Client: What is the target?

Consultant: A 7-methyl-GTP pyrophosphatase from unclassified Porticoccaceae, possibly just one domain. The site comprises a strand and nearby helices and loops.

Client: The target sequence is MKYILASESIYKKQLLLRLLSNFDQIAPKIDEIILKSEKAPDAAARLALNKGQAISESNPNSIIISSDQVAVANGRILQKPGTQIEAVDQLLYQSGKMVEFFTCVCLTKIAKSNGMIQSHKLSCTRAHFKTLTKEQIESYVLRESSYNSTGAFKAEGLGIALFRKLSSDDPTSILGLPLIDLAAILSQFNIDILLDNN
My starting nanobody is QVQLVESGGGLVQPGGSLRLSCAASGFLIIAREFGWYRQAPGKQRELVARFSGGGKPNYADSVKGRFTISGDNAKNTVYLQMNSLKPEDTAVYYCNAGQNILTSSGFYTSYWGQGTQVTVSS

Here is the predicted structure of the unmutated complex.
Amino acid sequence: MKYILASESIYKKQLLLRLLSNFDQIAPKIDEIILKSEKAPDAAARLALNKGQAISESNPNSIIISSDQVAVANGRILQKPGTQIEAVDQLLYQSGKMVEFFTCVCLTKIAKSNGMIQSHKLSCTRAHFKTLTKEQIESYVLRESSYNSTGAFKAEGLGIALFRKLSSDDPTSILGLPLIDLAAILSQFNIDILLDNN
Amino acid sequence: QVQLVESGGGLVQPGGSLRLSCAASGFLIIAREFGWYRQAPGKQRELVARFSGGGKPNYADSVKGRFTISGDNAKNTVYLQMNSLKPEDTAVYYCNAGQNILTSSGFYTSYWGQGTQVTVSS
């Protein structure tokens, strides 16, 4: 059985290496636009499923692992900043607030009947930001180049210092690939990570 | 083995009608949520119609009033009646069987058929 991570993210690769020793990476070429009036949990799930679908059709003998993460602050979906200035502005907006991160992990494969099977799980991480000065935020963005990250930070790095509290059932969920949920999904497909030599 | 097989697609003129069928095996249709999705070339799959819990259907705004989802428990088959078809309805239509509505596992496993092509053109 061949595994494919539907992402070229080095960070998701590093996370998946905790569970699987060998897999390919293929970028899913999908439109990642969040639909008008779409709620963040629904967007995260839809996008994770779509990434799996995009790779699975050309890889019928593979298990596709995909994920997506959407962040919400005070009812507003947060876009990836894209620039250093936008990252500073976004962290100023997040300062002193609770931000919800909805992360969906999905497993996709082609069934023996040539139909598609998808299994997914959504998780929520609540990130309680410290009240931060503009100087602290500017210094952080310069040091970590976080302008292409959801929420404008990297929790695995220095970004952990931005929080007063993180609340989640799975500490890897905020990092972009919920490994506890992924291990459980693999078990539903009779793949026991603890017993199998991957 | 769970299997979904769609049928009933084809070429139709604008204003015409088609009825899509989704035959299910390996489970009973009364135990699951069902939906019809469609995918136009170069686009992602989108919801068309879904049975919510309790059998009350929901429709995408673009098809409301023109499409009807229904089921036949004796044949274990779900249908999509499509009326007043428009060129923008052209797509591959997929049947989706969602999670068993009686379980509380917290994980969502869904099954897709191979799809049936609907083409609306003059």

Consultant: Numbering is sequential along each chain, without an antibody scheme. Every structure and binding outcome here is predicted, not measured. The nanobody's CDR3 runs beside the target's M116–K121 strand, while framework Q44 and R45 reach target D31 and E57. Each variant faces the incumbent, the best design so far.

Client: What about Y111L? That tyrosine packs against target I117.

Consultant: Predicted affinity falls sharply, and no reliable pose emerges. The starting interface may depend on the ring's broad surface.

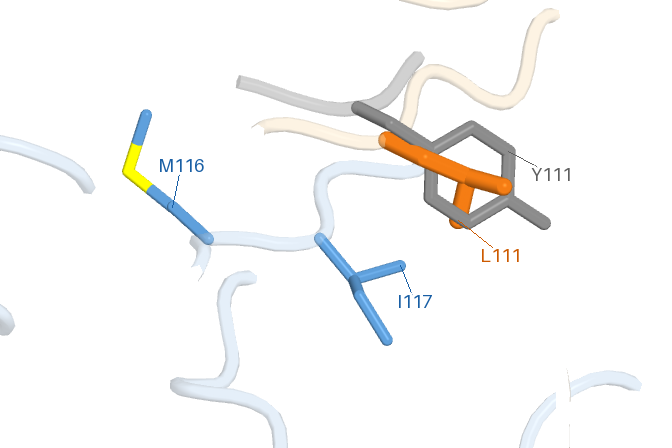
Y111L near target M116 and I117, with old side chains gray, new ones orange and target residues blue. Here and below, any dashes link polar atoms that lie close in one sampled model; only those that persist from model to model count as bonds in the text.

Client: And G106P, S110D and Y111F? G106 grazes target K121, S110 pairs backbones with target Q118, and Y111 covers target I117.

Consultant: A large predicted loss, with no dependable pose. Proline or aspartate could disturb strand pairing, but the edits cannot be separated.

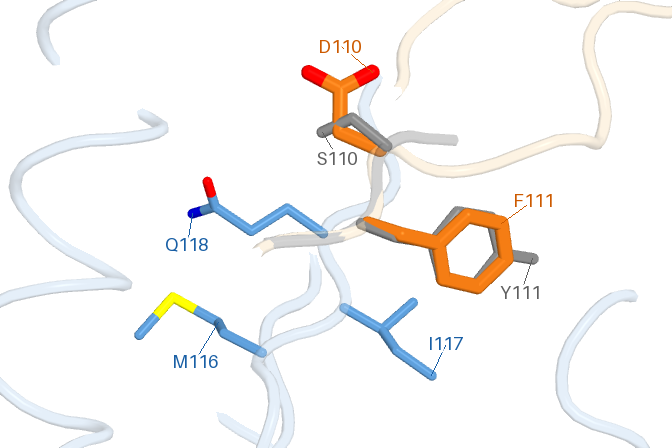
S110D and Y111F laid onto the earlier pose, near target M116, I117 and Q118.

Client: T109S alone? The threonine packs on target S119 and hydrogen-bonds to it.

Consultant: It scores far below the incumbent and cannot be placed confidently. Serine keeps the hydroxyl, so the missing methyl may matter for packing or strand shape.

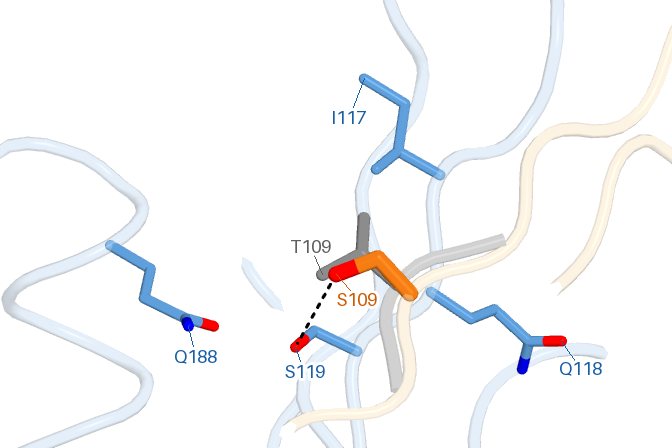
T109S beside target I117, Q118, S119 and Q188.

Client: Suppose T109S comes with G106R and F107Y? T109 meets target S119, G106 brushes target K121, and F107 rests on target K121, A184, I185 and Q188.

Consultant: This is a much poorer predicted binder, again without a trustworthy pose. T109S does that alone, so the other edits remain unjudged.

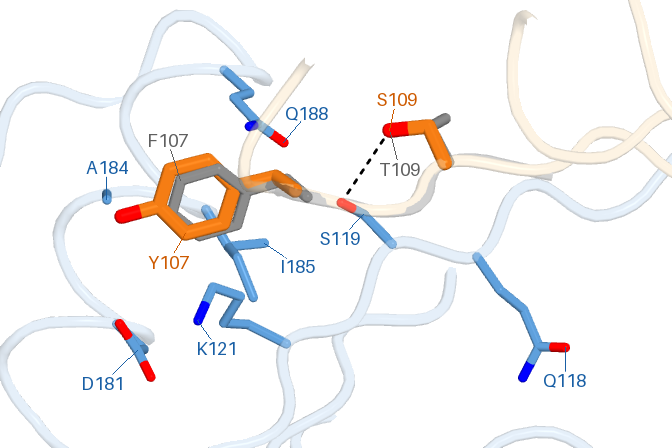
F107Y and T109S near target S119, K121, A184, I185 and Q188.

Client: What of L102P, at a CDR3 position with no steady target contact?

Consultant: Predicted affinity rises, making this the incumbent. Proline makes no steady contact either, so contacts don't explain it; it may restrict the loop to a useful shape.

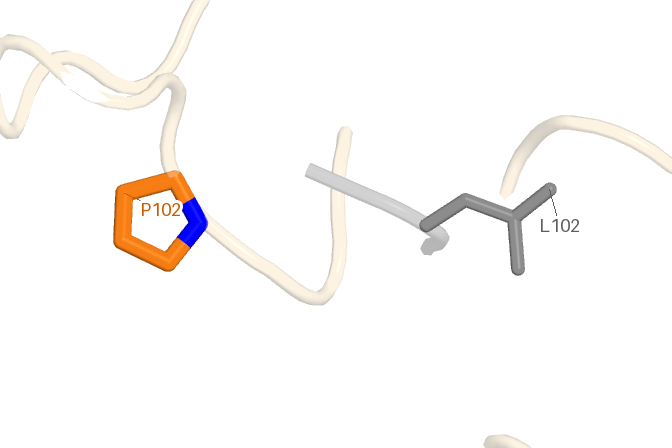
L102P, with the old binder laid onto the new pose and no target residue close enough to draw.

Client: Next, F34M, T109I and S110L? F34 in CDR1 has no steady contact, T109 hydrogen-bonds to target S119, and S110 pairs with target Q118.

Consultant: A predicted gain, and all three carry forward. L110 keeps the backbone bond and packs on target L49. I109 loses the hydrogen bond and only skims target I117, Q118, S119 and Q188, while M34 stays off the interface. Added hydrophobic packing may help, though no edit earns individual credit.

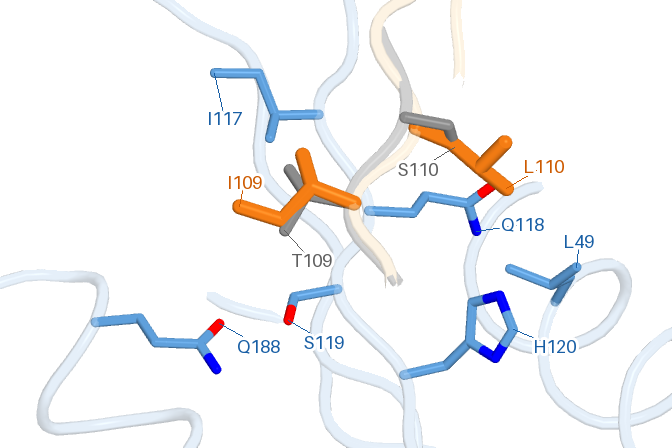
S110L and T109I near target L49, Q118, S119 and Q188.

Client: How about I101T, S105D and Y111L? I101 grazes target Q188, S105 has a backbone hydrogen bond to target K121, and Y111 covers target I117.

Consultant: Predicted affinity holds level, so the incumbent stays. T101 loses contact, D105 keeps the bond, and L111 packs on target I117. Leucine's earlier cost therefore depends on context; perhaps the revised loop needs the ring less.

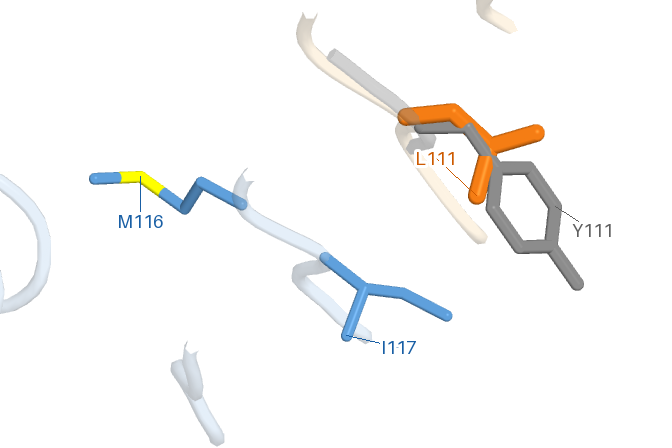
Y111L beside target M116 and I117.

Client: I109V? The isoleucine lightly touches target I117, Q118, S119 and Q188.

Consultant: It scores alongside the incumbent and isn't kept. Valine makes the same light contacts, suggesting the extra carbon contributes little.

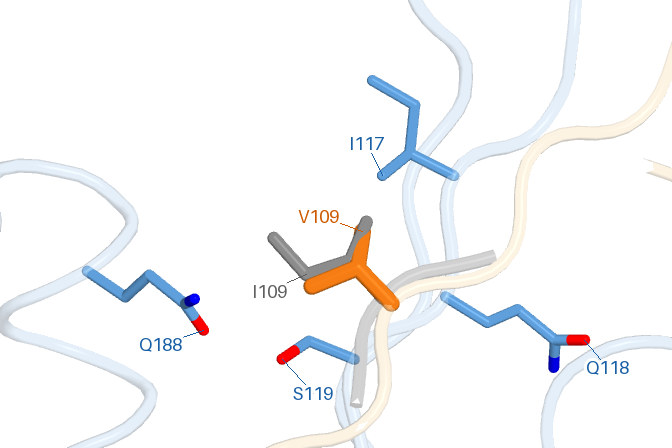
I109V near target I117, Q118, S119 and Q188.

Client: Y108H? Y108 packs on target H120 and pairs with its backbone.

Consultant: No real predicted change, and the incumbent stands. Histidine preserves both interactions, so a smaller ring seems adequate.

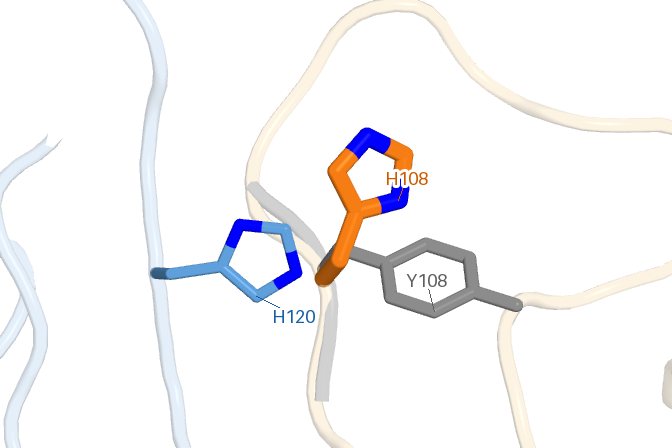
Y108H beside target H120.

Client: Take I101Y, G106I and Y108T. I101 and G106 skim target Q188 and K121 respectively, and Y108 pairs with target H120.

Consultant: Together they are predicted to destabilize the complex. Y101 loses contact, I106 packs on target K121, and T108 still pairs and packs. Hydrogen bonds from binder S105 to target K121 and binder Q44 to target N50 vanish, but they also do with the harmless Y108H. Contacts leave the loss unexplained.

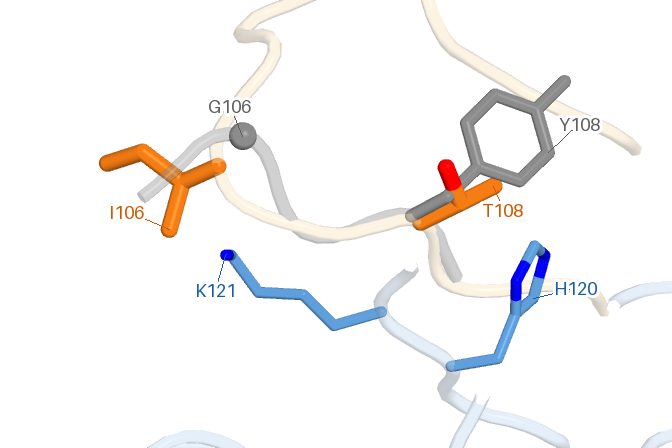
Y108T and G106I near target H120 and K121.

Client: F107I? In the incumbent, that ring lies against target K121, A184 and I185.

Consultant: This is a better predicted binder and becomes the incumbent. Isoleucine keeps those contacts and adds target Q188, although binder L110 slips off target L49. A compact, branched hydrophobe probably fits better between strand and helix.

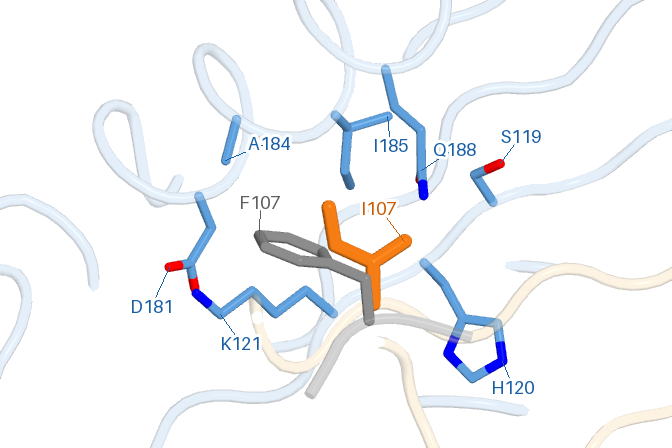
F107I among target K121, A184, I185 and Q188.

Client: S105K, where serine has the backbone hydrogen bond to target K121?

Consultant: Predicted affinity is essentially unchanged, so serine stays. The bond survives with lysine, as with aspartate, suggesting charge matters little here.

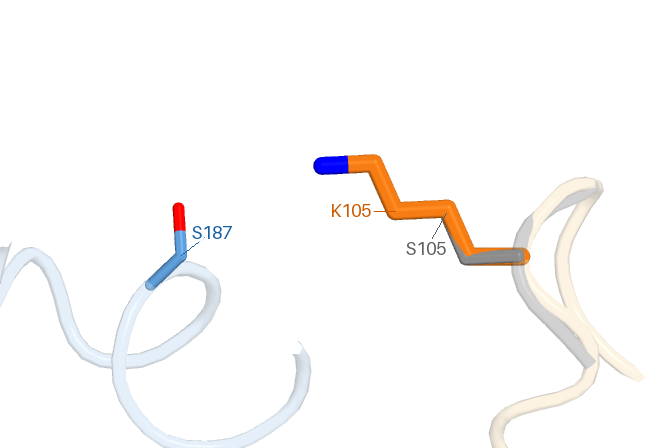
S105K near target S187.

Client: I109N, replacing those light touches on target I117, Q118, S119 and Q188?

Consultant: It scores level with the incumbent, which remains. Asparagine hydrogen-bonds to target S119 and Q188, but binder I107 loses target K121. The new bonds may only offset lost packing and the cost of shedding water.

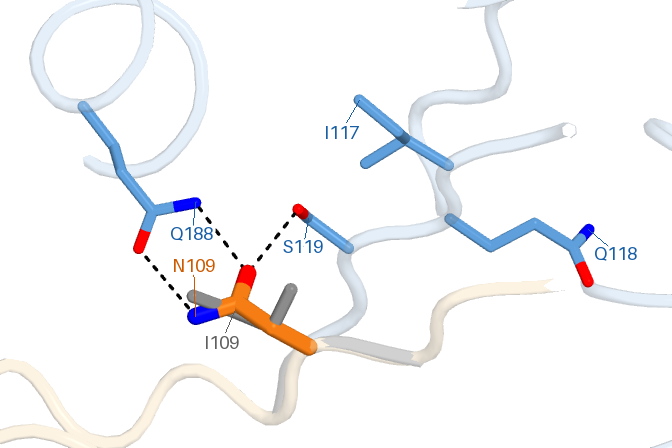
I109N beside target I117, Q118, S119 and Q188.

Client: G106S? The glycine now brushes target H120 and K121.

Consultant: Neither a predicted gain nor a loss, so glycine remains. Serine makes the same faint contacts, though binder S105 loses its bond. A small side chain apparently fits.

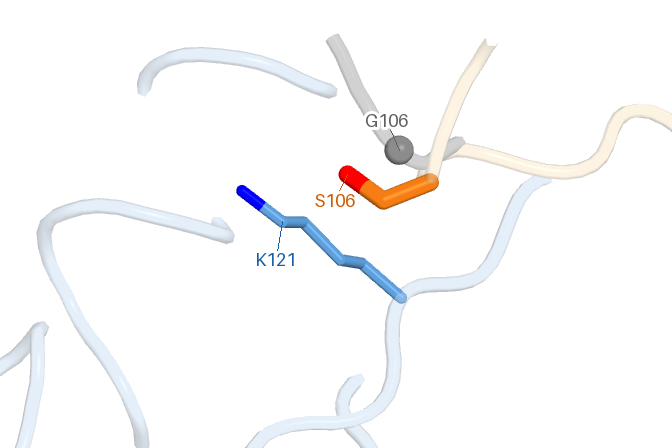
G106S near target K121.

Client: What about S105G, G106Y and Y108G? S105 bonds to target K121, G106 skims target H120 and K121, and Y108 pairs and packs with target H120.

Consultant: The variant scores below the incumbent. Y106 packs on target P41, D42, A45 and L122, hydrogen-bonding to D42 and the L122 backbone. However, G105 loses contact, G108 keeps only its backbone bond, and binder I107 leaves target A184 and I185. The shifted loop may sacrifice more than it gains.

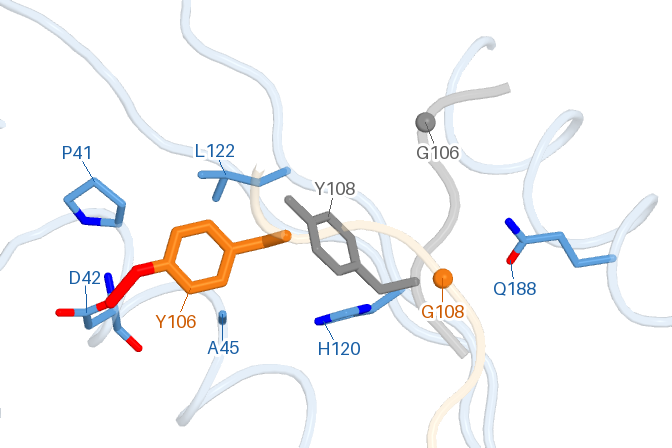
G106Y and Y108G near target P41, D42, A45, H120 and L122, with the old binder laid onto the new pose.

Client: And G98A, S104V and Y108G? G98 and S104 have no steady contacts, while Y108 holds target H120 by ring and backbone.

Consultant: Predicted affinity barely moves, and the incumbent stays. A98 makes no steady contact, V104 grazes target K121, and G108 retains the backbone bond. That bond seems to matter more than the ring, unless the accompanying edits compensate.

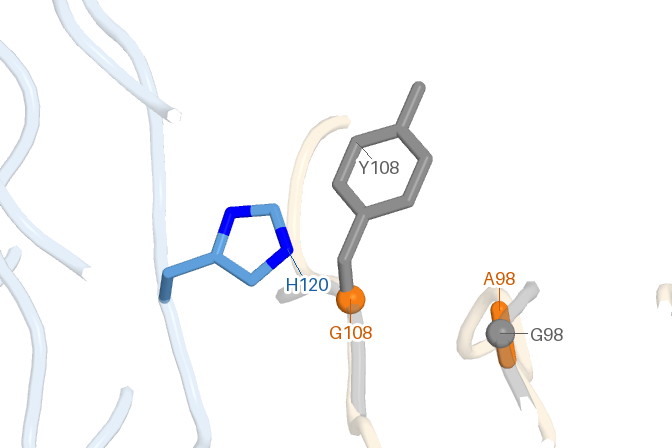
Y108G and G98A, with target H120.

Client: Which design is best overall?

Consultant: The one carrying F34M, L102P, F107I, T109I and S110L. It is a far better predicted binder than the start, with a moderately confident interface.

Its sequence is QVQLVESGGGLVQPGGSLRLSCAASGFLIIAREMGWYRQAPGKQRELVARFSGGGKPNYADSVKGRFTISGDNAKNTVYLQMNSLKPEDTAVYYCNAGQNIPTSSGIYILYWGQGTQVTVSS

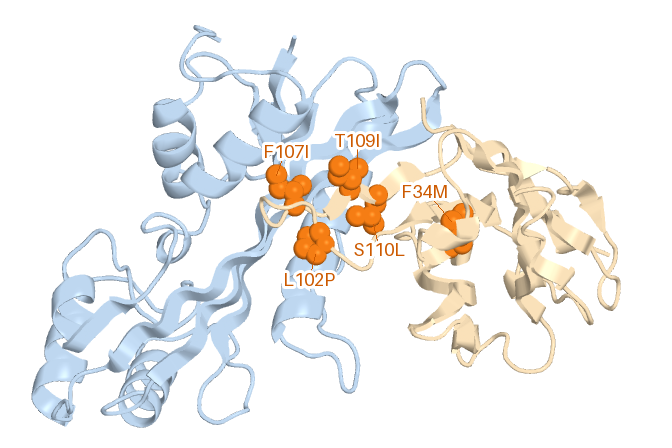
The final complex, with the target pale blue, the binder pale orange and side chains differing from the start as orange spheres.

Client: So what does this target want?

Consultant: The predictions favor strand pairing, with binder Y108, L110 and W112 bonded through their backbones to target H120, Q118 and M116. They favor a branched hydrophobe at binder 107 against target A184 and I185, proline at 102, and tyrosine at 111 over target I117, where leucine is tolerated only in a later combination. Framework Q44 on target I30 and D31, and the R45 salt bridge to target E57, persist, though neither is tested by an edit.

Binder 105 and 108 accept varied side chains, and 109 takes isoleucine, valine or asparagine in the improved designs. The predictions argue against serine at 109 in the starting loop and against pulling 107 off the helix. They also lean toward keeping 106 small, although bulkier residues there appear only alongside other edits.